The target was an RNA-binding S4 domain-containing protein from Alphaproteobacteria.

Target sequence: MKPGKTRADVALVDRGLVESRAKAQALLMAGQVFSKEARITKAGQMIGDDQPLRCAASPIHGFPGVG

Starting antibody Fv, numbered sequentially along each chain: VH: EVQLVESGGGLVQPGGSLRLSCAASGFDISDYDIHWVRQAPGKGLEWVASIDGETGDTSYADSVKGRFTISADTSKNTAYLQMNSLRAEDTAVYYCAREDYKYIGLFYYFIEYWGQGTLVTVSS VL: DIQMTQSPSSLSASVGDRVTITCRASQSIRDLLAWYQQKPGKAPKLLIYSASNLLSGVPSRFSGSRSGTDFTLTISSLQPEDFATYYCQQDYSLPFTFGQGTKVEIK

Predicted structure:
């Protein structure tokens, strides 16, 4: 089976990068979502299952550094 | 008024080629995803291919990968489906459709606008 | 690929009947499911997107609901113009996939 593609806002939620589609869309519209160096701004943009995603203000660790 | 008009269907022999056109009016195809969906006579709907009008990214169903190519010409506001190595099972009405979006507290995406379809018959 | 299993394949009903059509996804698709109506010789017509959102201009007798991976289209009081074939479609991921359809015929 070849990798599929999932909408960016859904992919962010499914990968655990954000907790809801509403928050995912807010981050996408604020320009805070990237695939490598490419900014992803369209909530409905199709994202490959193997295509990396990151948030500029990702809560991955839960405790961003002070400053 | 949003319109999509397919053309280029016809009778073709197995192994032949055909190019379908999807002429768009009332919007710029560079702003939307365009999909091709086909329906074999008396059968259900099958998604075939899509192109992201903004990025040019393309996707294909396994059944057509390597044989069909979706493309867009923004100067003509037209999407295309180049079909090569055609088989009898490719016989269908081919629709082009525009994926739309709407904001109702969130952005939602859905396919609302469809063309009338163009018939492709692959037969000896 | 996500398989959409639609039931029944066909049904017969009378004007005024309540009609229920179901669609089951082979995996979670969240609420990303659309319902289409198709009449012979015509393109599909979108009725409902994202499981339960009625498209503008679609009569309020149509409604959609979700329970997990089970989705339902309901027509509360069938009208003569509702005799058609209905398809569900997941738009969660490419490839988009459709149910096999439910033909609603006059009894």
């Amino acid at each position: 089976m070849k990798p599929g593609k999932t909408r960016a806002d859904v992919a962010l939620v499914d990968r655990g990068l954000v907790e809801s589609r509403a928050k995912a869309q807010a981050l996408l519209m604020a320009g805070q979502v990237f695939s490598k160096e490419a900014r992803i701004t369209k909530a409905g943009q199709m994202i490959g299952d193997d295509q990396p995603l990151r948030c500029a203000a990702s809560p991955i660790h839960g405790f961003p550094g002070v400053g | 008024e949003v319109q999509l008009v397919e053309s280029g269907g016809g009778l073709v022999q197995p192994g032949g080629s055909l190019r379908l056109s999807c002429a768009a009016s009332g919007f710029d195809i560079s702003d939307y995803d365009i999909h091709w969906v086909r329906q074999a006579p008396g059968k259900g709907l099958e998604w075939v291919a899509s192109i992201d009008g903004e990025t040019g990214d393309t996707s294909y169903a396994d059944s057509v990968k390597g044989r069909f190519t979706i493309s867009a010409d923004t100067s003509k506001n037209t999407a295309y489906l180049q079909m090569n190595s055609l088989r009898a099972e490719d016989t269908a009405v081919y629709y082009c459709a525009r994926e739309d979006y709407k904001y109702i507290g969130l952005f939602y995406y859905f396919i609302e606008y469809w063309g009338q379809g163009t018939l492709v018959t692959v037969s000896s | 690929d996500i398989q959409m299993t639609q039931s029944p394949s066909s049904l017969s009903a009378s004007v005024g009947d309540r009609v229920t059509i179901t669609c089951r996804a082979s995996q979670s698709i969240r609420d990303l499911l659309a319902w289409y109506q198709q009449k012979p010789g015509k393109a599909p017509k979108l009725l409902i997107y994202s499981a339960s959102n009625l498209l503008s201009g679609v009569p309020s007798r149509f409604s959609g609901s979700r329970s997990g991976t089970d989705f339902t289209l309901t027509i509360s009081s069938l009208q003569p113009e509702d005799f058609a074939t209905y398809y569900c479609q997941q738009d969660y991921s490419l490839p988009f996939t459709f149910g096999q359809g439910t033909k609603v015929e006059i009894k």

All structures and effects described here were computed, and none was measured in an experiment.

## Design 1

Heavy-chain p.Phe107Asn + light-chain p.Asp31Lys was predicted to bind far worse than the starting baseline. In CDR-H3, Asn107 added hydrogen bonds to target Arg21 and Gln25 but gave up the ring's contact with Met29. Light-chain Lys31 lost the aspartate's glancing contact with target Arg21, and light-chain Leu32 left target Val10. A positive charge near an arginine may have contributed to the drop.

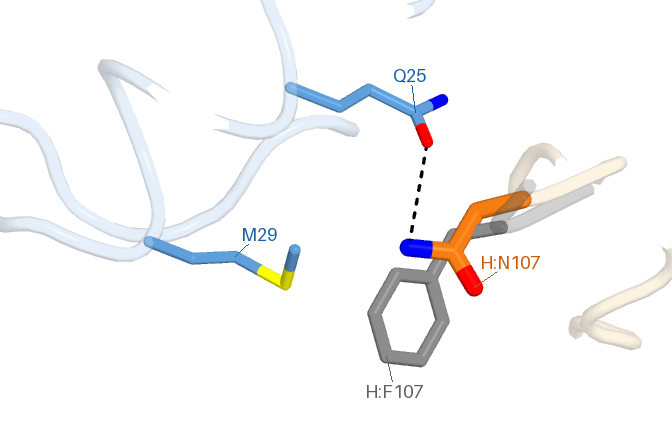
Heavy-chain p.Phe107Asn near target Gln25 and Met29, with the old side chain gray, the new one orange and target residues blue. Throughout, dashed lines are the polar contacts of just the one model drawn; the discussion ignores those that don't recur across predictions.

## Design 2

Heavy-chain p.Phe107Ile + light-chain p.Arg30Tyr scored above the start and became the baseline. In CDR-L1, Arg30 had formed a salt bridge with target Asp14. Tyrosine hydrogen-bonded to that aspartate instead and lay against the helical Val10 and Val13, plausibly suiting a partly polar, partly hydrophobic patch. Heavy-chain Ile107 held target Gln25 but not Met29, and light-chain Asp91 lost its salt bridge to target Arg7.

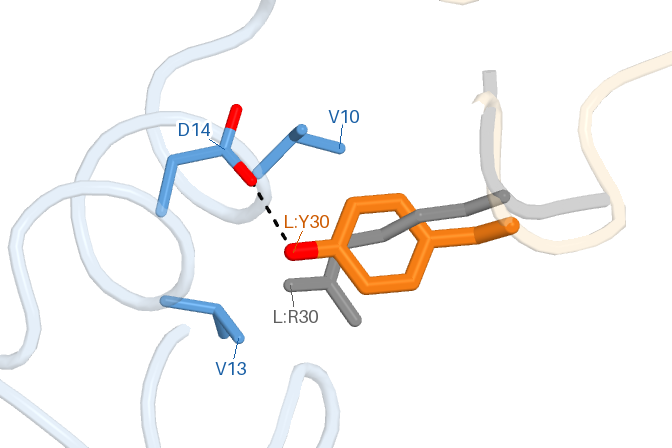
Light-chain p.Arg30Tyr with target Val10, Val13 and Asp14.

## Design 3

Heavy-chain p.Ser59Pro + p.Tyr109Arg was predicted to destabilize the complex greatly. Proline removed the CDR-H2 serine's hydrogen bond to target Lys5, and the backbone bond from heavy-chain Thr58 went too. In CDR-H3, Arg109 lost the tyrosine's hydrogen bond to the target Gly44 backbone and placed a positive charge beside target Arg7, probably causing repulsion.

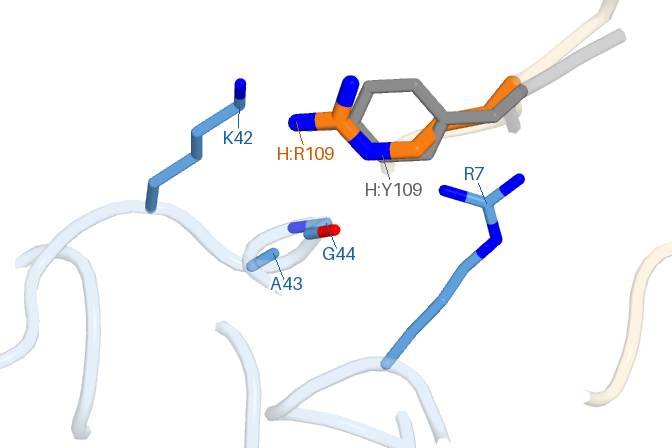
Heavy-chain p.Tyr109Arg among target Arg7, Lys42, Ala43 and Gly44.

## Design 4

Heavy-chain p.Asp31Thr + p.Ile107Phe was predicted to be harmless but no improvement, so the baseline stayed. Position 31 in CDR-H1 made no lasting contact with either side chain. The restored phenylalanine reached target Met29 again, and light-chain Asp91 regained its salt bridge to target Arg7, suggesting that neither contact was decisive.

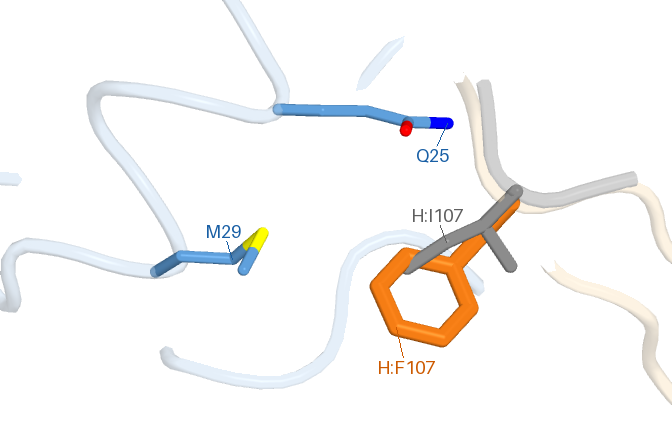
Heavy-chain p.Ile107Phe beside target Gln25 and Met29.

## Design 5

Heavy-chain p.Asp52Tyr + p.Ser59Gln scored far below the baseline. Tyr52 exchanged a salt bridge with target Lys42 for a faint touch on Met46. Gln59 still hydrogen-bonded to target Lys5, but heavy-chain Asp57 and Thr58 both let go of it. CDR-H2 thus lost polar contacts to two lysines at once, a likely reason for the decline.

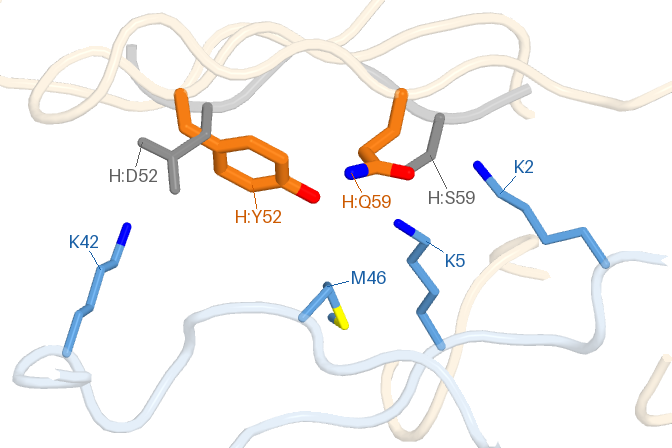
Heavy-chain p.Asp52Tyr + p.Ser59Gln with target Lys2, Lys5, Lys42 and Met46.

## Design 6

With heavy-chain p.Tyr109Asp + light-chain p.Leu32Trp, the antibody was much less likely to bind, by the model. It could not be placed reliably on the target, so its new contacts were unknown. In the baseline, heavy-chain Tyr109 had rested against target Arg7 and Gly44, and light-chain Leu32 against target Arg21. Removing one ring, crowding in another, or both could have spoiled the fit.

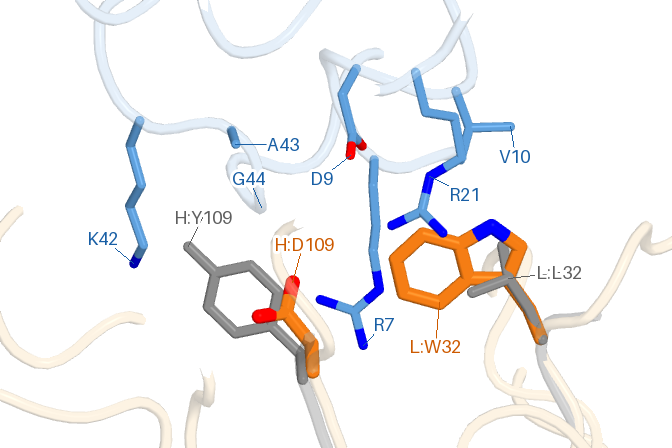
Heavy-chain p.Tyr109Asp + light-chain p.Leu32Trp laid onto the earlier design's pose, with target residues including Arg7, Val10, Arg21 and Gly44.

## Design 7

Heavy-chain p.Thr55Val + light-chain p.Tyr92Gln was predicted to be helpful, and both replacements were carried forward. In CDR-L3, Gln92 gave up the tyrosine's hydrogen bond to target Asp14, stayed against Val10 and formed a backbone-to-backbone bond with Arg7. Light-chain Ser93 gained a hydrogen bond to target Thr6. Heavy-chain Val55 grazed target Gln45, where threonine had made no stable contact. Closer pairing with the target strand may have outweighed the loss of the salt bridge between heavy-chain Asp57 and target Lys5.

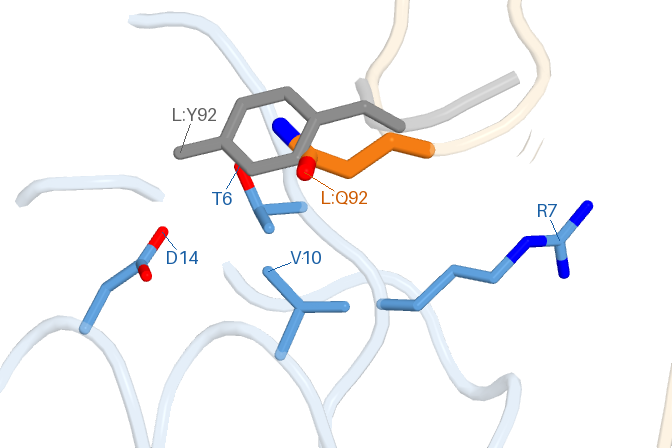
Light-chain p.Tyr92Gln with target Thr6, Arg7, Val10 and Asp14.

## Design 8

Light-chain p.Leu32Glu + p.Gln92Tyr was predicted to bind much worse than the new baseline. Glu32 traded leucine's packing against target Arg21 for salt bridges to Arg7 and Arg21. Tyr92 recovered target Asp14, but the new CDR-L3 hydrogen bonds to target Thr6 and Arg7 disappeared. Light-chain Tyr30 and Asp31 also lost hold of target Arg21. Burying a charge costs hydration, and the added salt bridges apparently could not repay the losses.

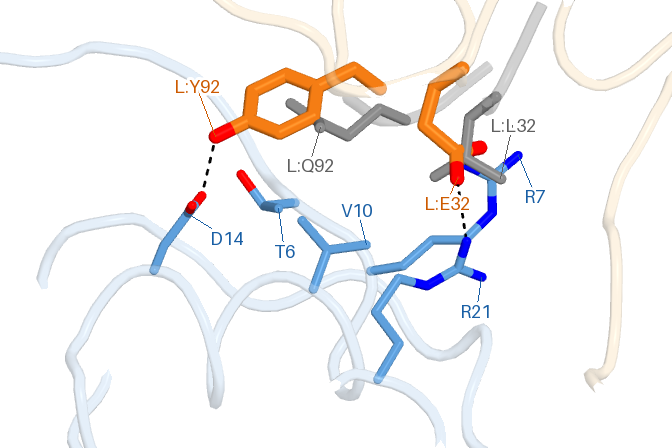
Light-chain p.Leu32Glu + p.Gln92Tyr among target Thr6, Arg7, Val10, Asp14 and Arg21.

## Design 9

Heavy-chain p.Ser59Phe + light-chain p.Leu32Gly was predicted to be very harmful. Phe59 lay against target Lys5 and Met46, but the serine's hydrogen bond to Lys5 vanished, as did that from heavy-chain Thr58. Glycine had no side chain to take over leucine's contact with target Arg21. The extra aromatic surface seemed a poor exchange, though the blame could not be divided.

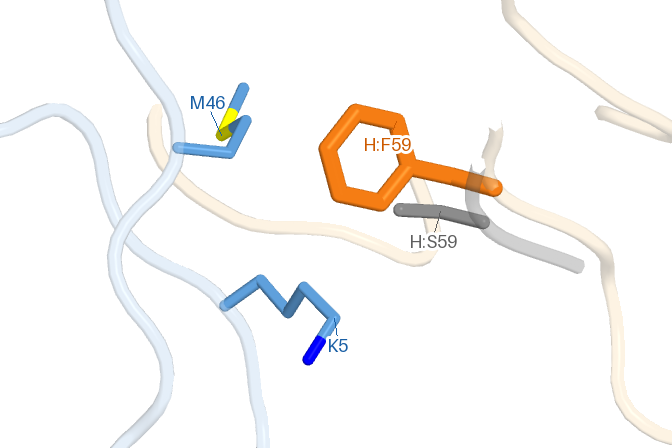
Heavy-chain p.Ser59Phe beside target Lys5 and Met46.

## Design 10

Heavy-chain p.Thr58Asp + light-chain p.Ser93Asn scored about level with the baseline and was not kept. Heavy-chain position 58 bonded to target Lys5 through its backbone, which probably explained its tolerance of a new side chain. Light-chain Asn93 preserved serine's hydrogen bond to target Thr6 and added packing against Lys5 and Thr6, without evident benefit.

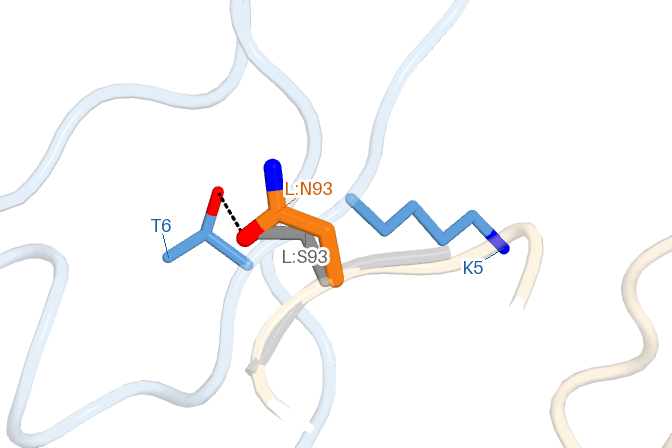
Light-chain p.Ser93Asn with target Lys5 and Thr6.

## Design 11

Heavy-chain p.Asp33Pro + p.Tyr108Val was predicted to stabilize the complex, and this design became the baseline. In CDR-H1, proline gave up a salt bridge to target Lys42, but heavy-chain Glu54 formed one instead. Heavy-chain Asp57 regained target Lys5, and heavy-chain Val55 settled against target Gln45. Position 108 in CDR-H3 had no persistent target contact before or after. The benefit therefore seemed indirect, perhaps a better-seated CDR-H2, and could not be assigned to either replacement.

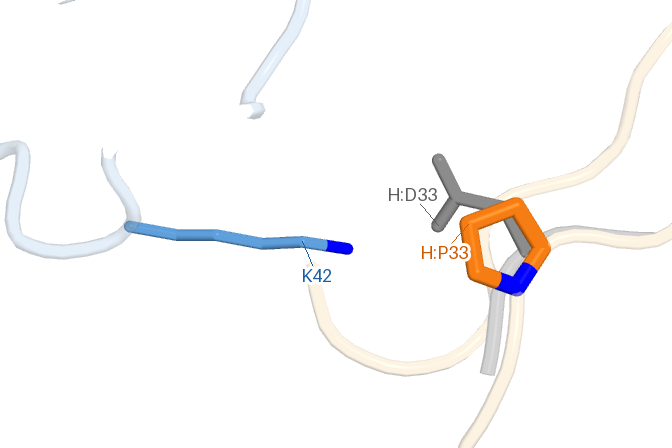
Heavy-chain p.Asp33Pro near target Lys42.

## Design 12

Light-chain p.Ser93Ala + p.Leu94Tyr left predicted binding essentially unchanged, and the baseline stood. Ala93 touched target Thr6 without serine's hydrogen bond, suggesting that this bond was dispensable. Tyr94 did what leucine had done, pairing its backbone with that of target Lys5 and resting against Lys5 and Met46.

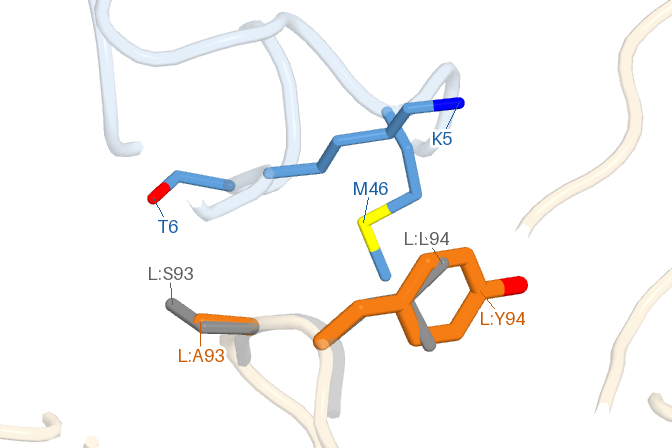
Light-chain p.Ser93Ala + p.Leu94Tyr with target Lys5, Thr6 and Met46.

## Design 13

Heavy-chain p.Ser30Gly + light-chain p.Tyr30Arg was about as likely to bind as the baseline, by the model, and was set aside. The heavy-chain position engaged the target in neither form. Light-chain Arg30 lost target Val13 but restored the salt bridge to Asp14 and, like tyrosine, lay along Val10 and Arg21. In this background, either side chain appeared able to serve the patch.

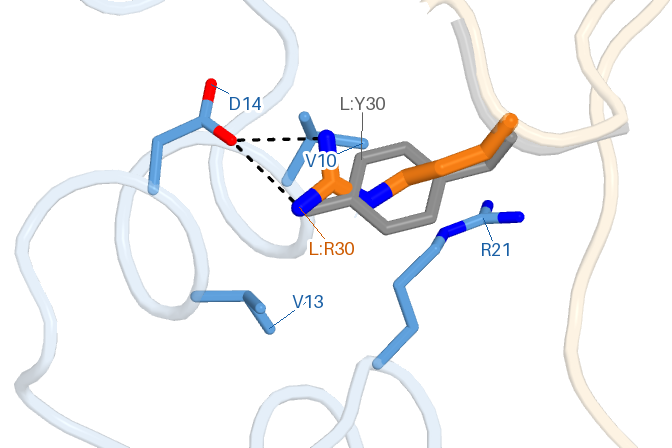
Light-chain p.Tyr30Arg with target Val10, Val13, Asp14 and Arg21.

## Design 14

Heavy-chain p.Thr58Asp + p.Ile107Phe was predicted to be harmless, with no gain to carry forward. Both positions kept their backbone hydrogen bonds, to target Lys5 and Gln25 respectively. Phenylalanine once more added contact with target Met29, and once more that seemed to count for little.

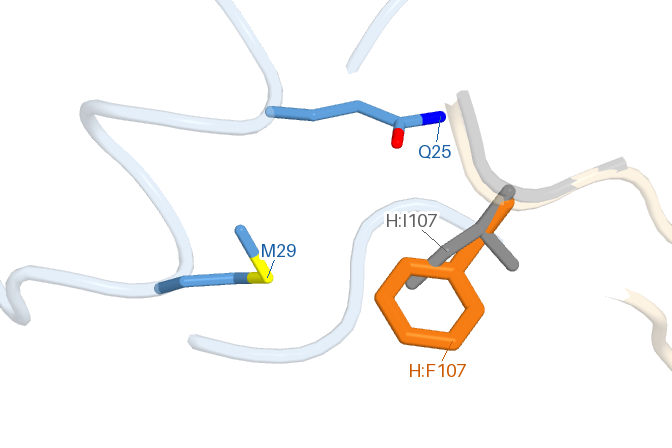
Heavy-chain p.Ile107Phe near target Gln25 and Met29.

## Design 15

Heavy-chain p.Ser59Ala + light-chain p.Ser93Pro scored far below the baseline. Lacking a hydroxyl, Ala59 only brushed target Lys5. Pro93 touched target Thr6 without hydrogen bonding, and neighboring light-chain Gln92 lost its backbone bond to target Arg7. Since alanine had been tolerated at light-chain 93, any harm from proline more likely came from its constrained backbone than from the missing hydroxyl.

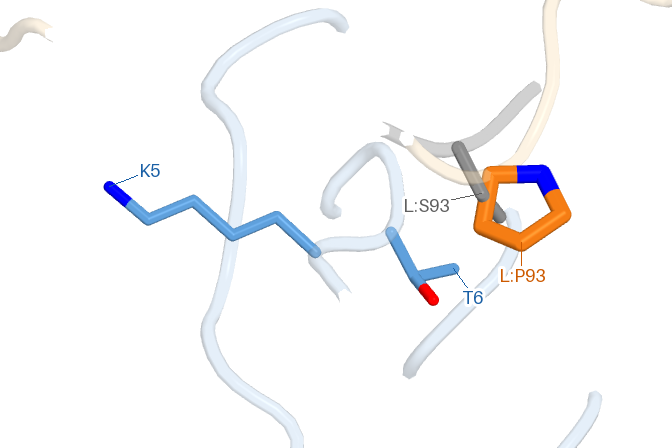
Light-chain p.Ser93Pro beside target Lys5 and Thr6.

## Design 16

Heavy-chain p.Val55His + p.Ser59Trp was predicted to bind worse. His55 kept only a trace of valine's contact with target Gln45. Trp59 left target Lys5, hydrogen-bonded to the Gly4 backbone and met Met46. Meanwhile heavy-chain Asp52 lost target Lys42, and heavy-chain Asp57 and Thr58 lost target Lys5, suggesting that the larger residues had unseated CDR-H2.

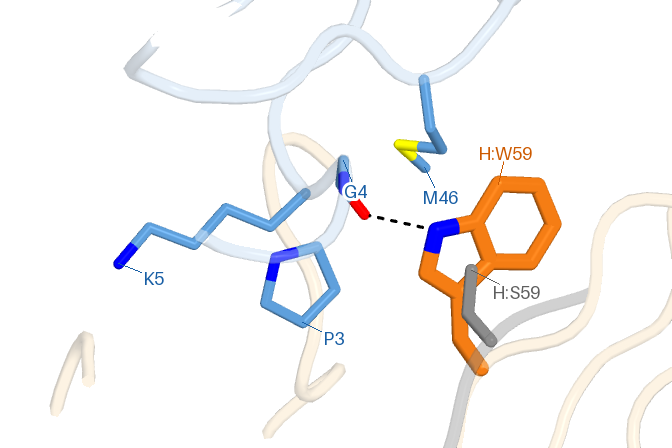
Heavy-chain p.Ser59Trp among target Pro3, Gly4, Lys5 and Met46.

## Design 17

Heavy-chain p.Asp52Leu + light-chain p.Phe96His was predicted to destabilize the complex severely. Leucine could not maintain the salt bridge to target Lys42, and the one from heavy-chain Glu54 also broke. In CDR-L3, His96 only skimmed target Arg7 and Met46, whereas phenylalanine had sat against the methionine. Lost charge pairing and lost hydrophobic contact were both plausible causes.

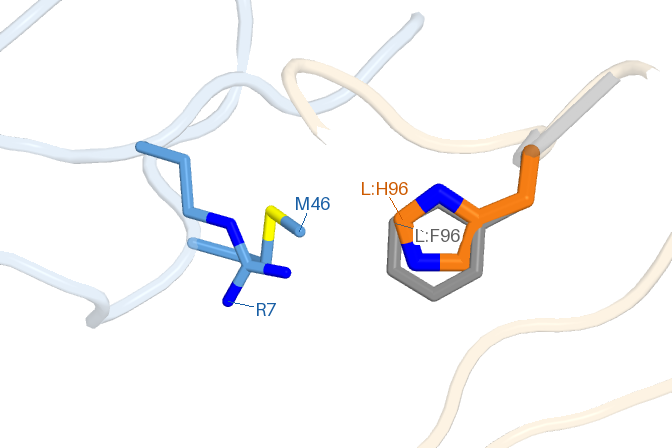
Light-chain p.Phe96His with target Arg7 and Met46.

## Design 18

Heavy-chain p.Asp57Glu + p.Ile107Val scored about the same as the baseline and was not adopted. Glu57 lost the salt bridge to target Lys5 and made only marginal contact with Gln45 and Met46, so that bridge appeared optional. Val107 retained the backbone hydrogen bond to target Gln25.

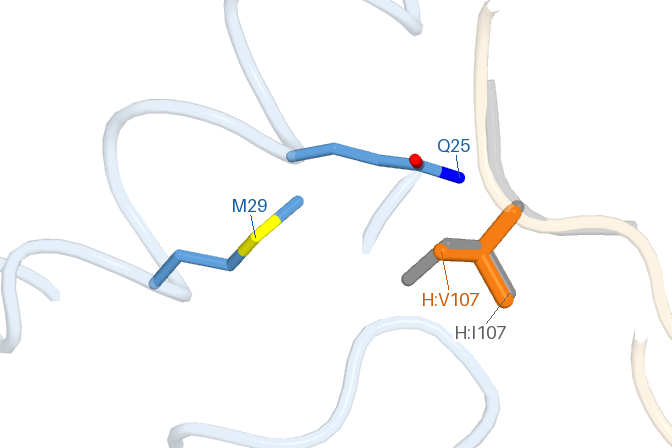
Heavy-chain p.Ile107Val beside target Gln25 and Met29.

## What the predictions favored

Design 11 was the best overall and was predicted to bind far better than the start. It carried heavy-chain p.Asp33Pro + p.Thr55Val + p.Phe107Ile + p.Tyr108Val and light-chain p.Arg30Tyr + p.Tyr92Gln.

Final sequence: VH: EVQLVESGGGLVQPGGSLRLSCAASGFDISDYPIHWVRQAPGKGLEWVASIDGEVGDTSYADSVKGRFTISADTSKNTAYLQMNSLRAEDTAVYYCAREDYKYIGLIVYFIEYWGQGTLVTVSS VL: DIQMTQSPSSLSASVGDRVTITCRASQSIYDLLAWYQQKPGKAPKLLIYSASNLLSGVPSRFSGSRSGTDFTLTISSLQPEDFATYYCQQDQSLPFTFGQGTKVEIK

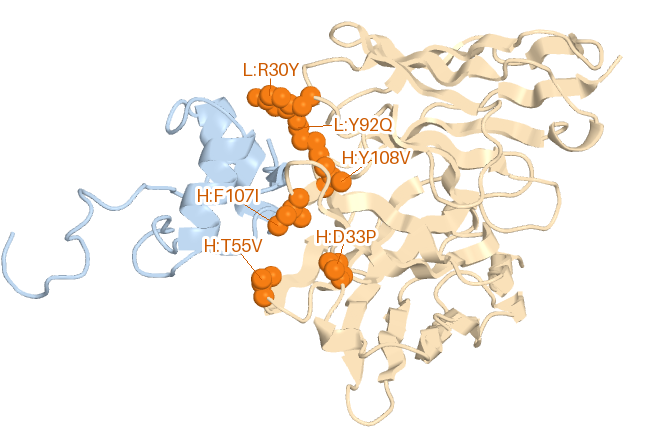
The whole final complex, with the target pale blue, the binder pale orange and side chains that differ from the start as orange spheres.

On the heavy chain, the predictions favored acids facing the target's basic residues: Asp52 and Glu54 at target Lys42, and Glu99 at target Arg7. They also favored the small, polar Ser59 at target Lys5 and the aromatic Tyr109 over target Arg7 and Gly44. Heavy-chain 107 bonded through its backbone and accepted phenylalanine, isoleucine or valine.

On the light chain, they favored backbone pairing from Gln92 and position 94 to target Arg7 and Lys5, with hydrophobic Leu32 against target Arg21 and Phe96 against target Met46. Light-chain 30 suited tyrosine or arginine, both able to cover target Val10 while engaging Asp14.

Because replacements came in pairs, individual liabilities remained inferences. The predictions argued against removing the acid at heavy-chain 52, replacing heavy-chain Ser59, putting a charge at heavy-chain 109, altering light-chain Leu32 or Phe96, and placing proline at light-chain 93. Extra salt bridges or aromatic bulk were not favored when they came at the cost of the hydrogen bonds along the target strand from Lys5 to Arg7.